Designing a minibinder for a thyroglobulin-like protein

The target is a thyroglobulin-like protein from Gigantopelta aegis, or possibly one domain of it.

Target sequence: MHFPLLICLLPLLTFAEKACDEAHQEYQTAMEDTSTPLLGLEEPRCDENGQYADRICRGTDCWCVRPNGEEIPRYHHRRYEVNQKAMTCECARQAAAYKATGLIGLTFRCTELGAFEPVQCTGSVCYCVDSNGQRDSSASALPIWEKHILQCS

Starting binder sequence: QEELREFMKKFYEYFKKNNGDFSEEMAFLFQFFYEFFEALMNGEDFSDYDEEDLEMYLEFMKESPVGREFFRKFFEFFLNQ

Structure prediction before any mutation:
């Protein structure tokens, strides 16, 4: 076995993130055992299965992640450059999940911070969505050539 | 901008009159064309698409019967304007 082959495998091992529920437990322990507040420590956002539900912030950076903690490309930012409350990765995550299916038909308009743009389109029809990408049925859908008229709140 | 909206609306109506409703794949292609031309006319960089995604969409358009039929109908409409 060549030594260069082992070196090529190291990046895969260093890319793995700890499980979200483990990271959450470490956060809770740190918050309980510290006599001084830890500034900049962010509580991990985990789903019901103990997987990542949003972003990871670590050190000076935040980025959107898949459920297993893998980074979603193009959604990596310096903490000082972003409004951290505005960085919610639901759109980036749904887009990445859809891309993994290999299907073609849905598009996702995400902000640079990974959130849903208020207007989404499917084919020739555009509509308003909430922060989870769910259509707001209280607003009318419009043809795509009229999407500039949509007023999404 | 208004010219793009009117052109694409007329194409949509032409297609629907002659072929019925869009399939899901043709609806996607219609949306892709609309957004591509919209970005172009707004002076926006089309690099908003991931290069891998763009390659996949172009392959779909060139390789599928749906993609070839969509292009054929679009070209017919364009030449008859």
């Amino acid at each position: 076995m060549h030594f260069p082959l082992l070196i090529c495998l190291l990046p895969l091992l260093t890319f793995a993130e700890k499980a979200c529920d483990e990271a959450h437990q470490e956060y809770q322990t740190a918050m309980e055992d510290t006599s001084t507040p830890l500034l900049g420590l962010e509580e991990p956002r985990c789903d019901e299965n103990g997987q990542y539900a949003d972003r990871i912030c670590r050190g000076t950076d935040c980025w959107c992640v898949r459920p297993n903690g893998e980074e979603i490309p193009r959604y990596h930012h310096r903490r000082y450059e972003v409004n951290q409350k505005a960085m919610t990765c639901e759109c980036a995550r749904q887009a990445a999940a859809y891309k993994a299916t290999g299907l073609i038909g849905l598009t996702f308009r995400c902000t640079e911070l990974g959130a849903f743009e208020p207007v989404q389109c499917t084919g020739s029809v555009c509509y308003c969505v909430d922060s989870n990408g769910q259509r707001d049925s209280s607003a009318s859908a419009l043809p795509i050539w009229e999407k500039h008229i949509l007023q999404c709140s | 901008q208004e010219e793009l909206r009117e052109f694409m609306k007329k194409f949509y109506e032409y297609f629907k009159k002659n072929n019925g409703d869009f399939s899901e794949e043709m609806a996607f292609l219609f949306q892709f064309f609309y957004e591509f031309f919209e970005a172009l006319m707004n002076g926006e960089d089309f690099s908003d698409y991931d290069e891998e995604d763009l390659e996949m969409y172009l392959e779909f358009m060139k390789e599928s019967p749906v993609g070839r039929e969509f292009f054929r109908k679009f070209f017919e409409f364009f030449l008859n304007q």

All structures and changes in binding described here come from computation, not experiment.

1. What does aspartate do in place of Ala27, a residue in the binder's second helix that only grazes the target's Gly123? The edit is computed to be favorable and is carried forward. Asp27 rests against the target's Gly123 and Ser124 and hydrogen-bonds to Ser124, including its backbone. The gain probably comes from a carboxylate accepting bonds that alanine's methyl group cannot.

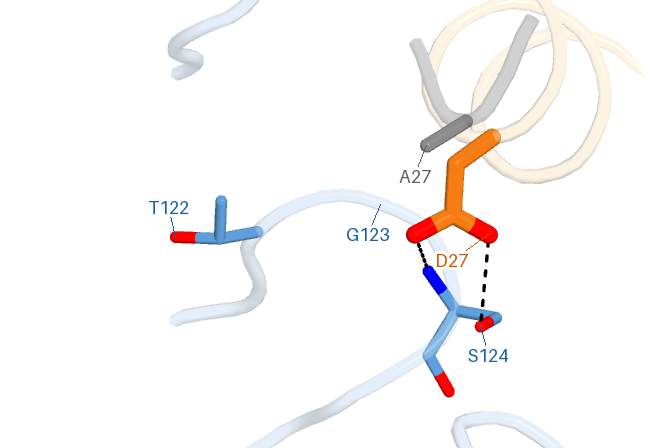
Aspartate in place of Ala27 beside the target's Thr122, Gly123 and Ser124, with the old side chain gray, the new one orange and target residues blue. In every panel, a dashed line is a polar contact in that particular model; the text counts only contacts that most of the models share.

2. Tyr57, in the binder's third helix, leans on the target's Ile104. What happens with threonine in its place? The candidate ranks about level with the best design so far, which stays. Thr57 makes no lasting contact, and the binder's Glu35 loses its salt bridge to the target's Arg109. Neither interaction seems essential here.

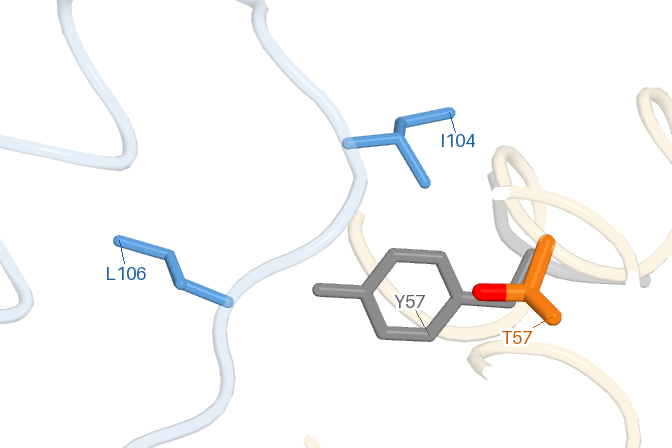
Threonine in place of Tyr57, with the target's Ile104 and Leu106.

3. How does methionine fare in place of Asp48, a binder loop residue that forms a salt bridge with the target's Arg109? The ranking hardly moves, and the edit is not kept. Met48 lies against Arg109, so nonpolar contact may make up for the lost charge pair.

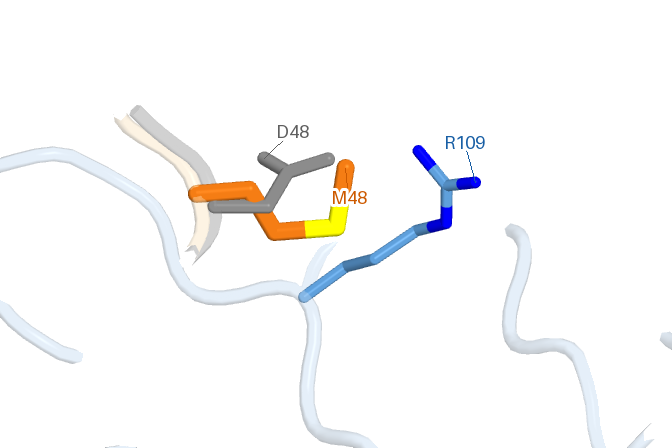
Methionine in place of Asp48, with the target's Arg109.

4. What about tyrosine in place of Asp48, the same partner of the target's Arg109? This edit is computed to be roughly neutral, so aspartate stays. Tyr48 packs against and hydrogen-bonds to the target's Arg109 and Glu117, apparently an even trade for the salt bridge.

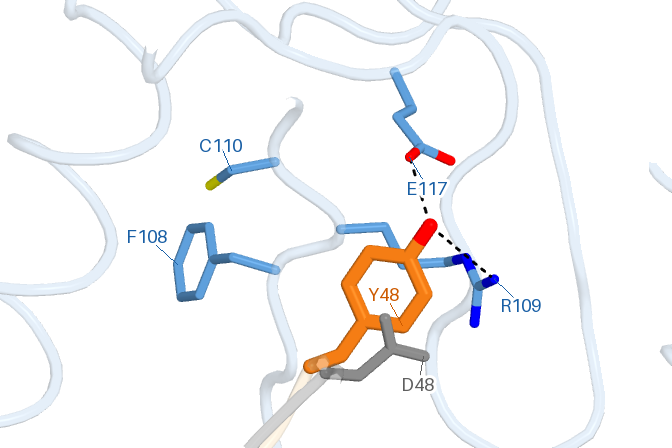
Tyrosine in place of Asp48, with the target's Phe108, Arg109, Cys110 and Glu117.

5. And asparagine in place of Asp48, similar in shape but without the charge that pairs with the target's Arg109? Again the candidate ranks about the same and is set aside. Asn48 only brushes Arg109, which suggests that this salt bridge contributes little to begin with.

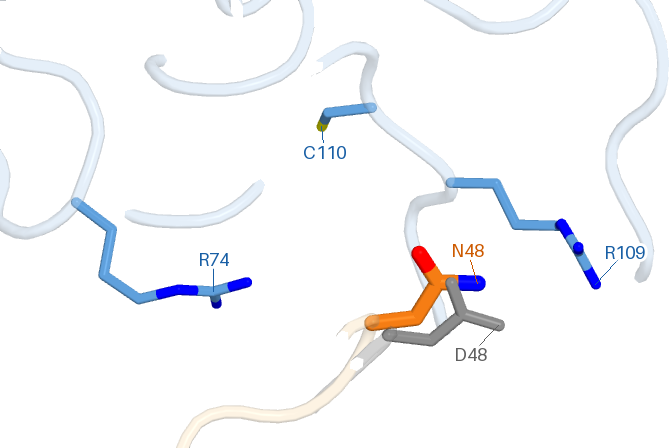
Asparagine in place of Asp48, with the target's Arg74, Arg109 and Cys110.

6. What comes of combining threonine in place of Arg5, serine in place of Gln31, tyrosine in place of Asp48 and glutamine in place of Asp50? On the target, first-helix Arg5 touches Trp145 and His148, while second-helix Gln31 hydrogen-bonds to Thr107 and the backbone of Cys121 and Gly123. The loop aspartates 48 and 50 pair with the target's Arg109 and Lys99, respectively. The candidate ranks worse and is dropped. Thr5 keeps only Trp145, Ser31 merely touches Gly123, Tyr48 lies on Arg109, and Gln50 rests on the target's Arg74. Serine may be too short for glutamine's hydrogen bonds, though the loss cannot be pinned on one edit.

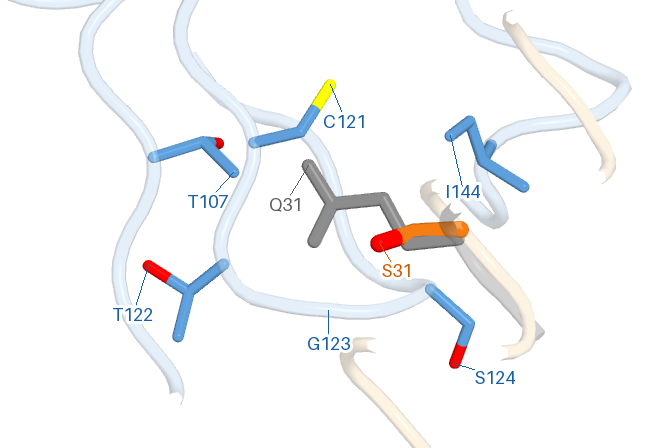
Serine in place of Gln31, with the target's Thr107, Cys121 to Ser124, and Ile144.

7. What follows from asparagine in place of Arg5, leucine in place of Asp27, phenylalanine in place of Tyr34 and lysine in place of Glu38? Arg5 touches the target's Trp145 and His148, and Asp27 bonds to its Ser124. In the second helix, Tyr34 covers the target's Ile144 and Trp145, and Glu38 pairs with its Lys147. The set is computed to be unfavorable and is discarded. Asn5 bonds to the Trp145 backbone and Phe34 retains the packing, but Leu27 loses the hydrogen bonds and Lys38 finds no stable partner. Those losses may contribute, as may a positive charge near Lys147.

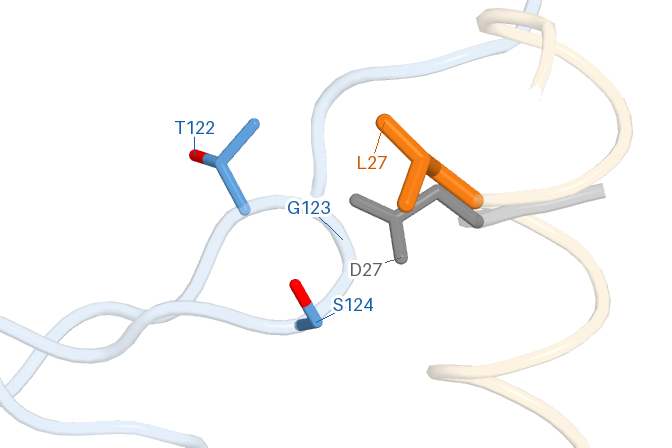
Leucine in place of Asp27, with the target's Thr122, Gly123 and Ser124.

8. How does the binder respond to tyrosine in place of Asp27, histidine in place of Phe28, phenylalanine in place of Tyr34 and alanine in place of Tyr49? The old residues meet, in order, the target's Gly123 and Ser124, Ile104 and Gly105, Ile144 and Trp145, and Thr107. It ranks worse, so none of these edits is kept. Tyr27 touches Ser124 without bonding, His28 leaves Ile104 but bonds to the Gly105 backbone, and Phe34 packs as before. In the loop, Ala49 meets the target's Arg74, and Asp50 loses its bridge to the target's Lys99. Several small losses may add up.

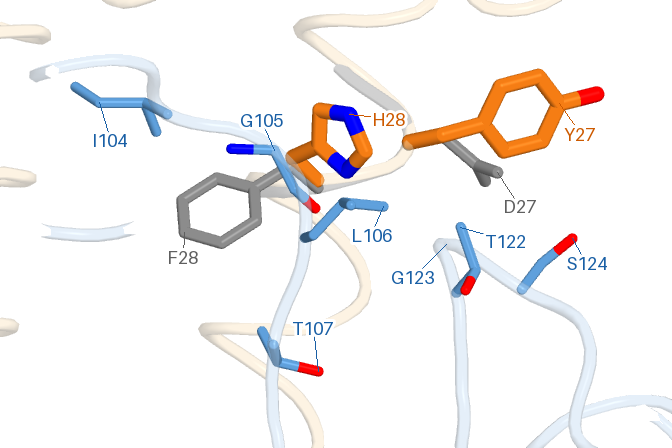
Histidine in place of Phe28 and tyrosine in place of Asp27, with the target's Ile104 to Thr107 and Thr122 to Ser124.

9. Asp27 bonds to the target's Ser124 and Tyr34 covers its Ile144 and Trp145, while third-helix Asp53 and Tyr57 meet its Lys99 and Ile104. What happens with threonine in place of Asp27, phenylalanine in place of Tyr34, alanine in place of Asp53 and phenylalanine in place of Tyr57? The combination is computed to be strongly unfavorable and is dropped. Phe34 holds its contacts, but Thr27 touches only the target's Gly123, and Ala53 and Phe57 disengage. The binder's Phe28 also leaves Ile104, so that side of the interface probably loosens as a whole.

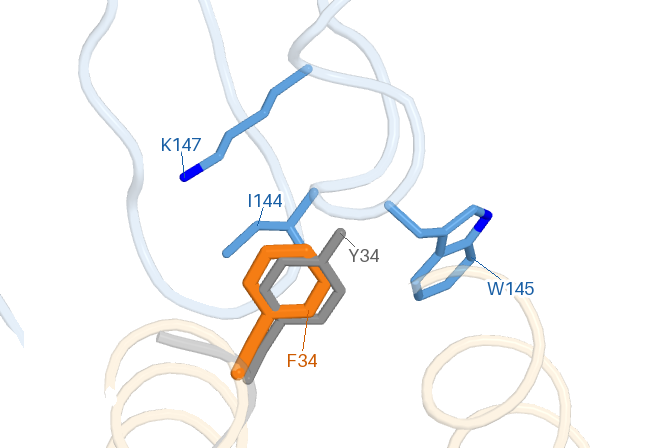
Phenylalanine in place of Tyr34, with the target's Ile144, Trp145 and Lys147.

10. What is the effect of lysine in place of Tyr12, whose ring reaches from the first helix to the target's Ser124 and Trp145? The candidate ranks far worse and is not kept. No reliable binding arrangement emerges, so new contacts cannot be assigned. A flexible, charged chain is probably a poor substitute for a flat ring against tryptophan.

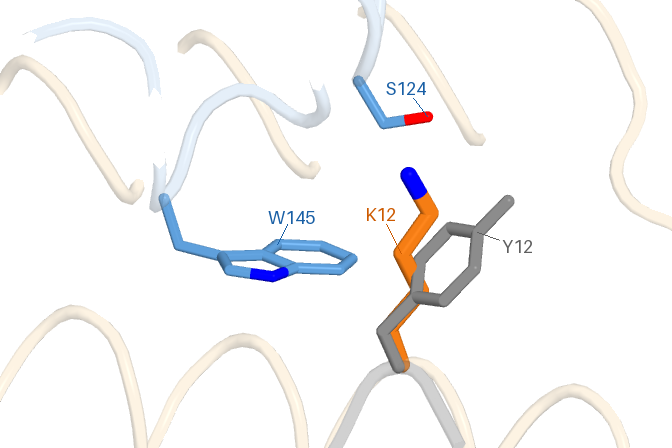
Lysine in place of Tyr12, laid onto the earlier design's pose, with the target's Ser124 and Trp145.

11. What results from phenylalanine in place of Arg5, tryptophan in place of Glu35, lysine in place of Ser47 and tyrosine in place of Phe60? Arg5 touches the target's Trp145 and His148, and second-helix Glu35 pairs with its Arg109. The backbone of loop residue Ser47 bonds to the target's Arg74, and third-helix Phe60 covers its Ile104. Together the edits are computed to be unfavorable and are left behind. Phe5 keeps only His148, Lys47 grazes Arg74, and Tyr60 stays on Ile104, which the binder's Phe28 leaves. Trp35 spreads over the target's Thr107, Arg109, Cys121 and Ile144, but this broader contact apparently fails to offset the losses.

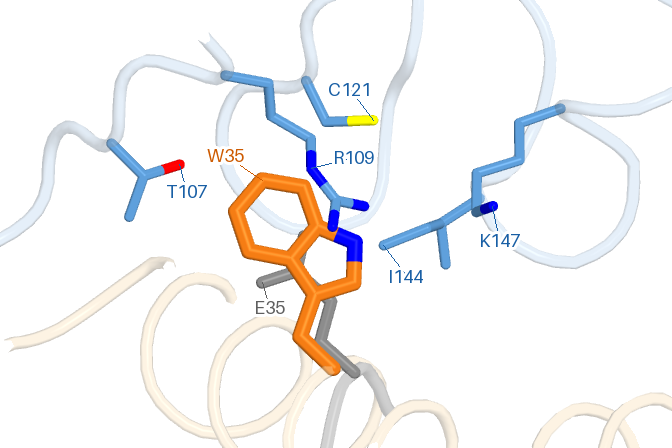
Tryptophan in place of Glu35, with the target's Thr107, Arg109, Cys121, Ile144 and Lys147.

12. What does phenylalanine in place of Tyr34, over the target's Ile144 and Trp145, do alone? The ranking is essentially unchanged, and tyrosine stays. Phe34 covers the same residues, so the hydroxyl seems dispensable. This edit is therefore unlikely to explain the results of candidates 7, 8 and 9.

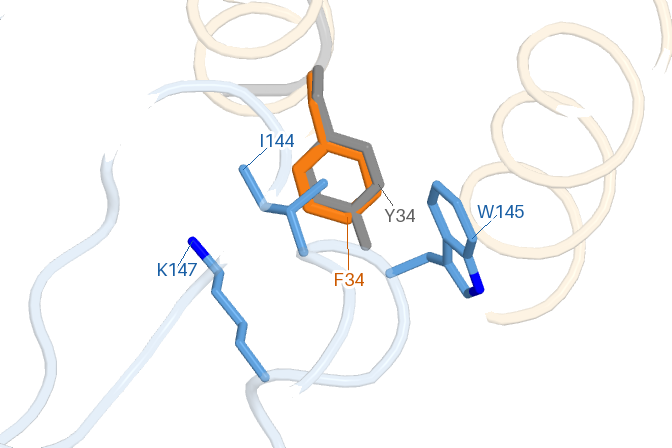
Phenylalanine alone in place of Tyr34, with the target's Ile144, Trp145 and Lys147.

13. How does methionine compare in place of Tyr57, against the target's Ile104? The edit is computed to make little difference and is not adopted. Like threonine, Met57 has no persistent target contact, again suggesting that this design can spare the ring.

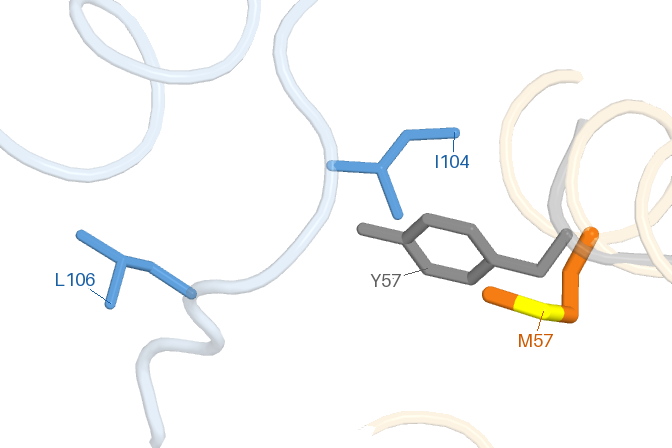
Methionine in place of Tyr57, with the target's Ile104 and Leu106.

14. What comes of valine in place of Tyr12, glutamine in place of Tyr34, glutamine in place of Glu35 and asparagine in place of Asp53? Both tyrosines lie against the target's Trp145, while Glu35 and Asp53 pair with its Arg109 and Lys99. This candidate ranks far worse and is discarded. Its position on the target is too uncertain to yield contacts. Removing both rings from Trp145 is a plausible cause, although the acidic charges disappear at the same time.

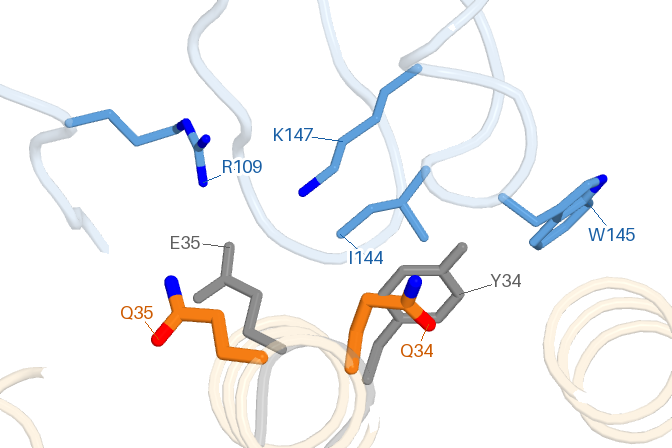
Glutamine in place of both Tyr34 and Glu35, with the target's Arg109, Ile144, Trp145 and Lys147.

15. How does the binder fare with histidine in place of Tyr12, glycine in place of Phe28, lysine in place of Ser47 and tyrosine in place of Asp48? The old residues meet, in order, the target's Ser124 and Trp145, Ile104 and Gly105, Arg74, and Arg109. The candidate ranks better and becomes the best design so far, with all four edits carried forward. His12 keeps a ring against Trp145 and hydrogen-bonds to Ser124, which the binder's Asp27 releases. Tyr48 lies against Arg109 and bonds to the target's Glu117, Gly28 only skims Gly105, and Lys47 has no regular partner. The binder's Glu25 now reaches Ile104, and its Tyr49 bonds to the target's Thr107. A ring that also hydrogen-bonds may suit position 12, but no single edit can take the credit, and Tyr48 alone was neutral.

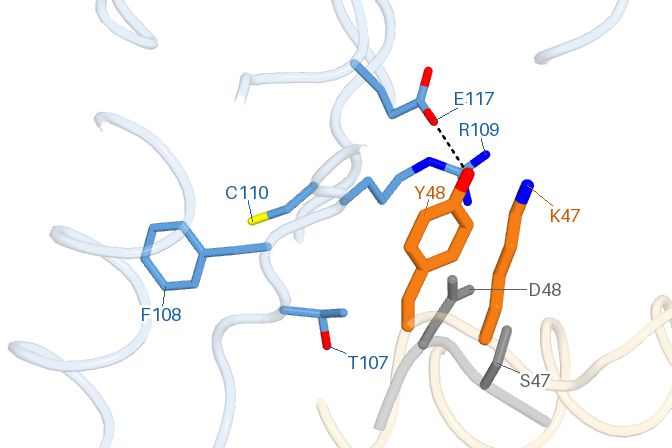
Tyrosine in place of Asp48 and lysine in place of Ser47, with the target's Thr107 to Cys110 and Glu117.

16. What about methionine in place of Gln1, at the binder's tip, where there is no sustained target contact? The candidate ranks about even with the best design so far and is not kept. Met1 is also uninvolved, which probably explains the result, although the binder's Arg5 gains a hydrogen bond to the target's His148.

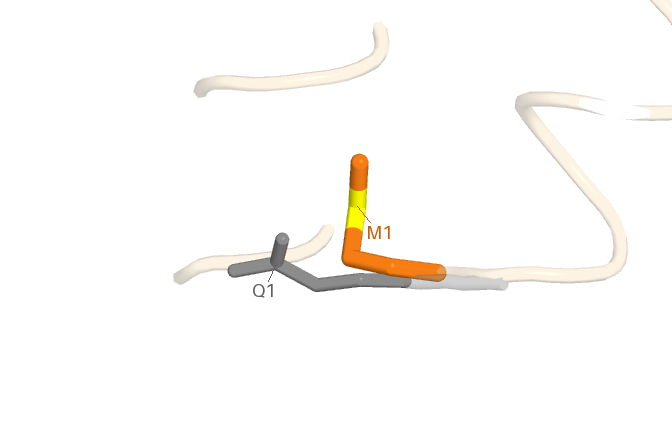
Methionine in place of Gln1, with no target residue close enough to be drawn.

17. What happens with just glutamine in place of Glu35, which forms a salt bridge with the target's Arg109? The edit is computed to be about neutral, and glutamate remains. Gln35 hydrogen-bonds to Arg109, so an uncharged polar group seems sufficient.

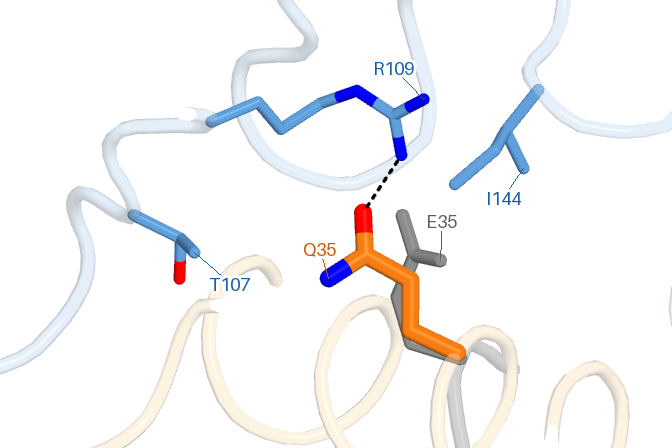
Glutamine in place of Glu35, with the target's Thr107, Arg109 and Ile144.

18. How does alanine do in place of Tyr57, against the target's Ile104? It ranks worse, so tyrosine is retained. Ala57 is out of contact, while the binder's Lys47 gains a salt bridge to the target's Glu117. Threonine and methionine lost the same contact at no evident cost, so contacts alone do not explain this. Alanine may be too small, or Tyr57 may matter more now that Phe28 is gone.

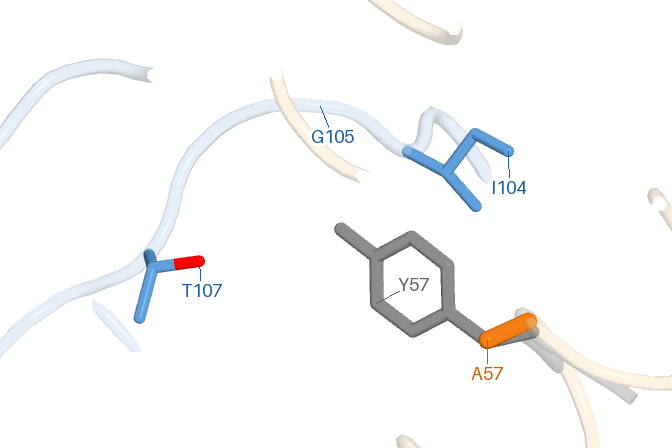
Alanine in place of Tyr57, with the target's Ile104, Gly105 and Thr107.

19. What follows, along the second helix, from aspartate in place of Glu24, valine in place of Phe30, leucine in place of Gln31 and arginine in place of Glu38? Glu24 grazes the target's Tyr98 and Ile104 to Leu106, and Phe30 lies on its Ser124 and Trp145. Gln31 bonds to the target's backbone at Cys121 and Gly123, and Glu38 pairs with its Lys147. The set is computed to be highly unfavorable and is dropped. No dependable placement on the target is found. The missing ring, leucine's inability to hydrogen-bond through its side chain and the reversed charge could each contribute.

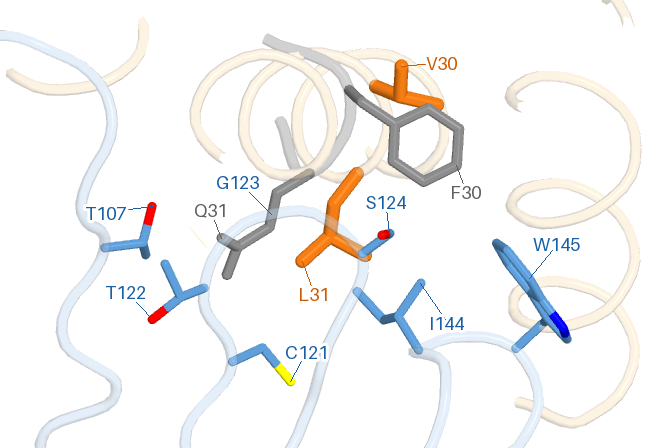
Leucine in place of Gln31 and valine in place of Phe30, laid onto the earlier design's pose, with the target's Thr107, Cys121 to Ser124, Ile144 and Trp145.

Candidate 15 is the best overall. It carries His12, Asp27, Gly28, Lys47 and Tyr48, ranks better than the start, and has a confidently predicted interface.

Final binder sequence: QEELREFMKKFHEYFKKNNGDFSEEMDGLFQFFYEFFEALMNGEDFKYYDEEDLEMYLEFMKESPVGREFFRKFFEFFLNQ

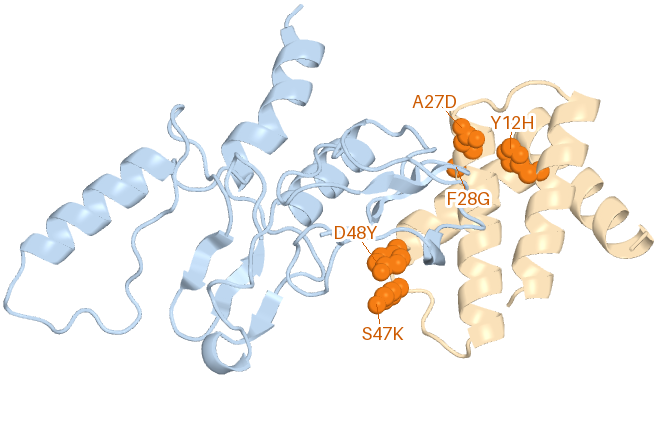
The final complex, with the target pale blue, the binder pale orange and the side chains that differ from the start as orange spheres.

The predictions favor rings around the target's Ser124, Ile144 and Trp145: histidine or tyrosine at binder position 12, phenylalanine at 30, and tyrosine or phenylalanine at 34, with Arg5 and Lys9 alongside. They also favor aspartate at 27 and glutamine at 31, which bonds to the target's backbone at Cys121 and Gly123. The binder's Met56, Tyr57 and Phe60 cover the target's Ile104, while Asp50 and Asp53 pair with its Lys99 and Glu38 with its Lys147. Near the target's Arg109 there is more freedom: position 35 accepts glutamine, and 48 accepts varied side chains.

The clearest edits to avoid, on these predictions, are lysine at 12 and, in the final design, alanine at 57. Replacing Gln31, removing the rings at 30 or 34, and putting a positive charge at 38 also look risky, though each was tried only alongside other edits.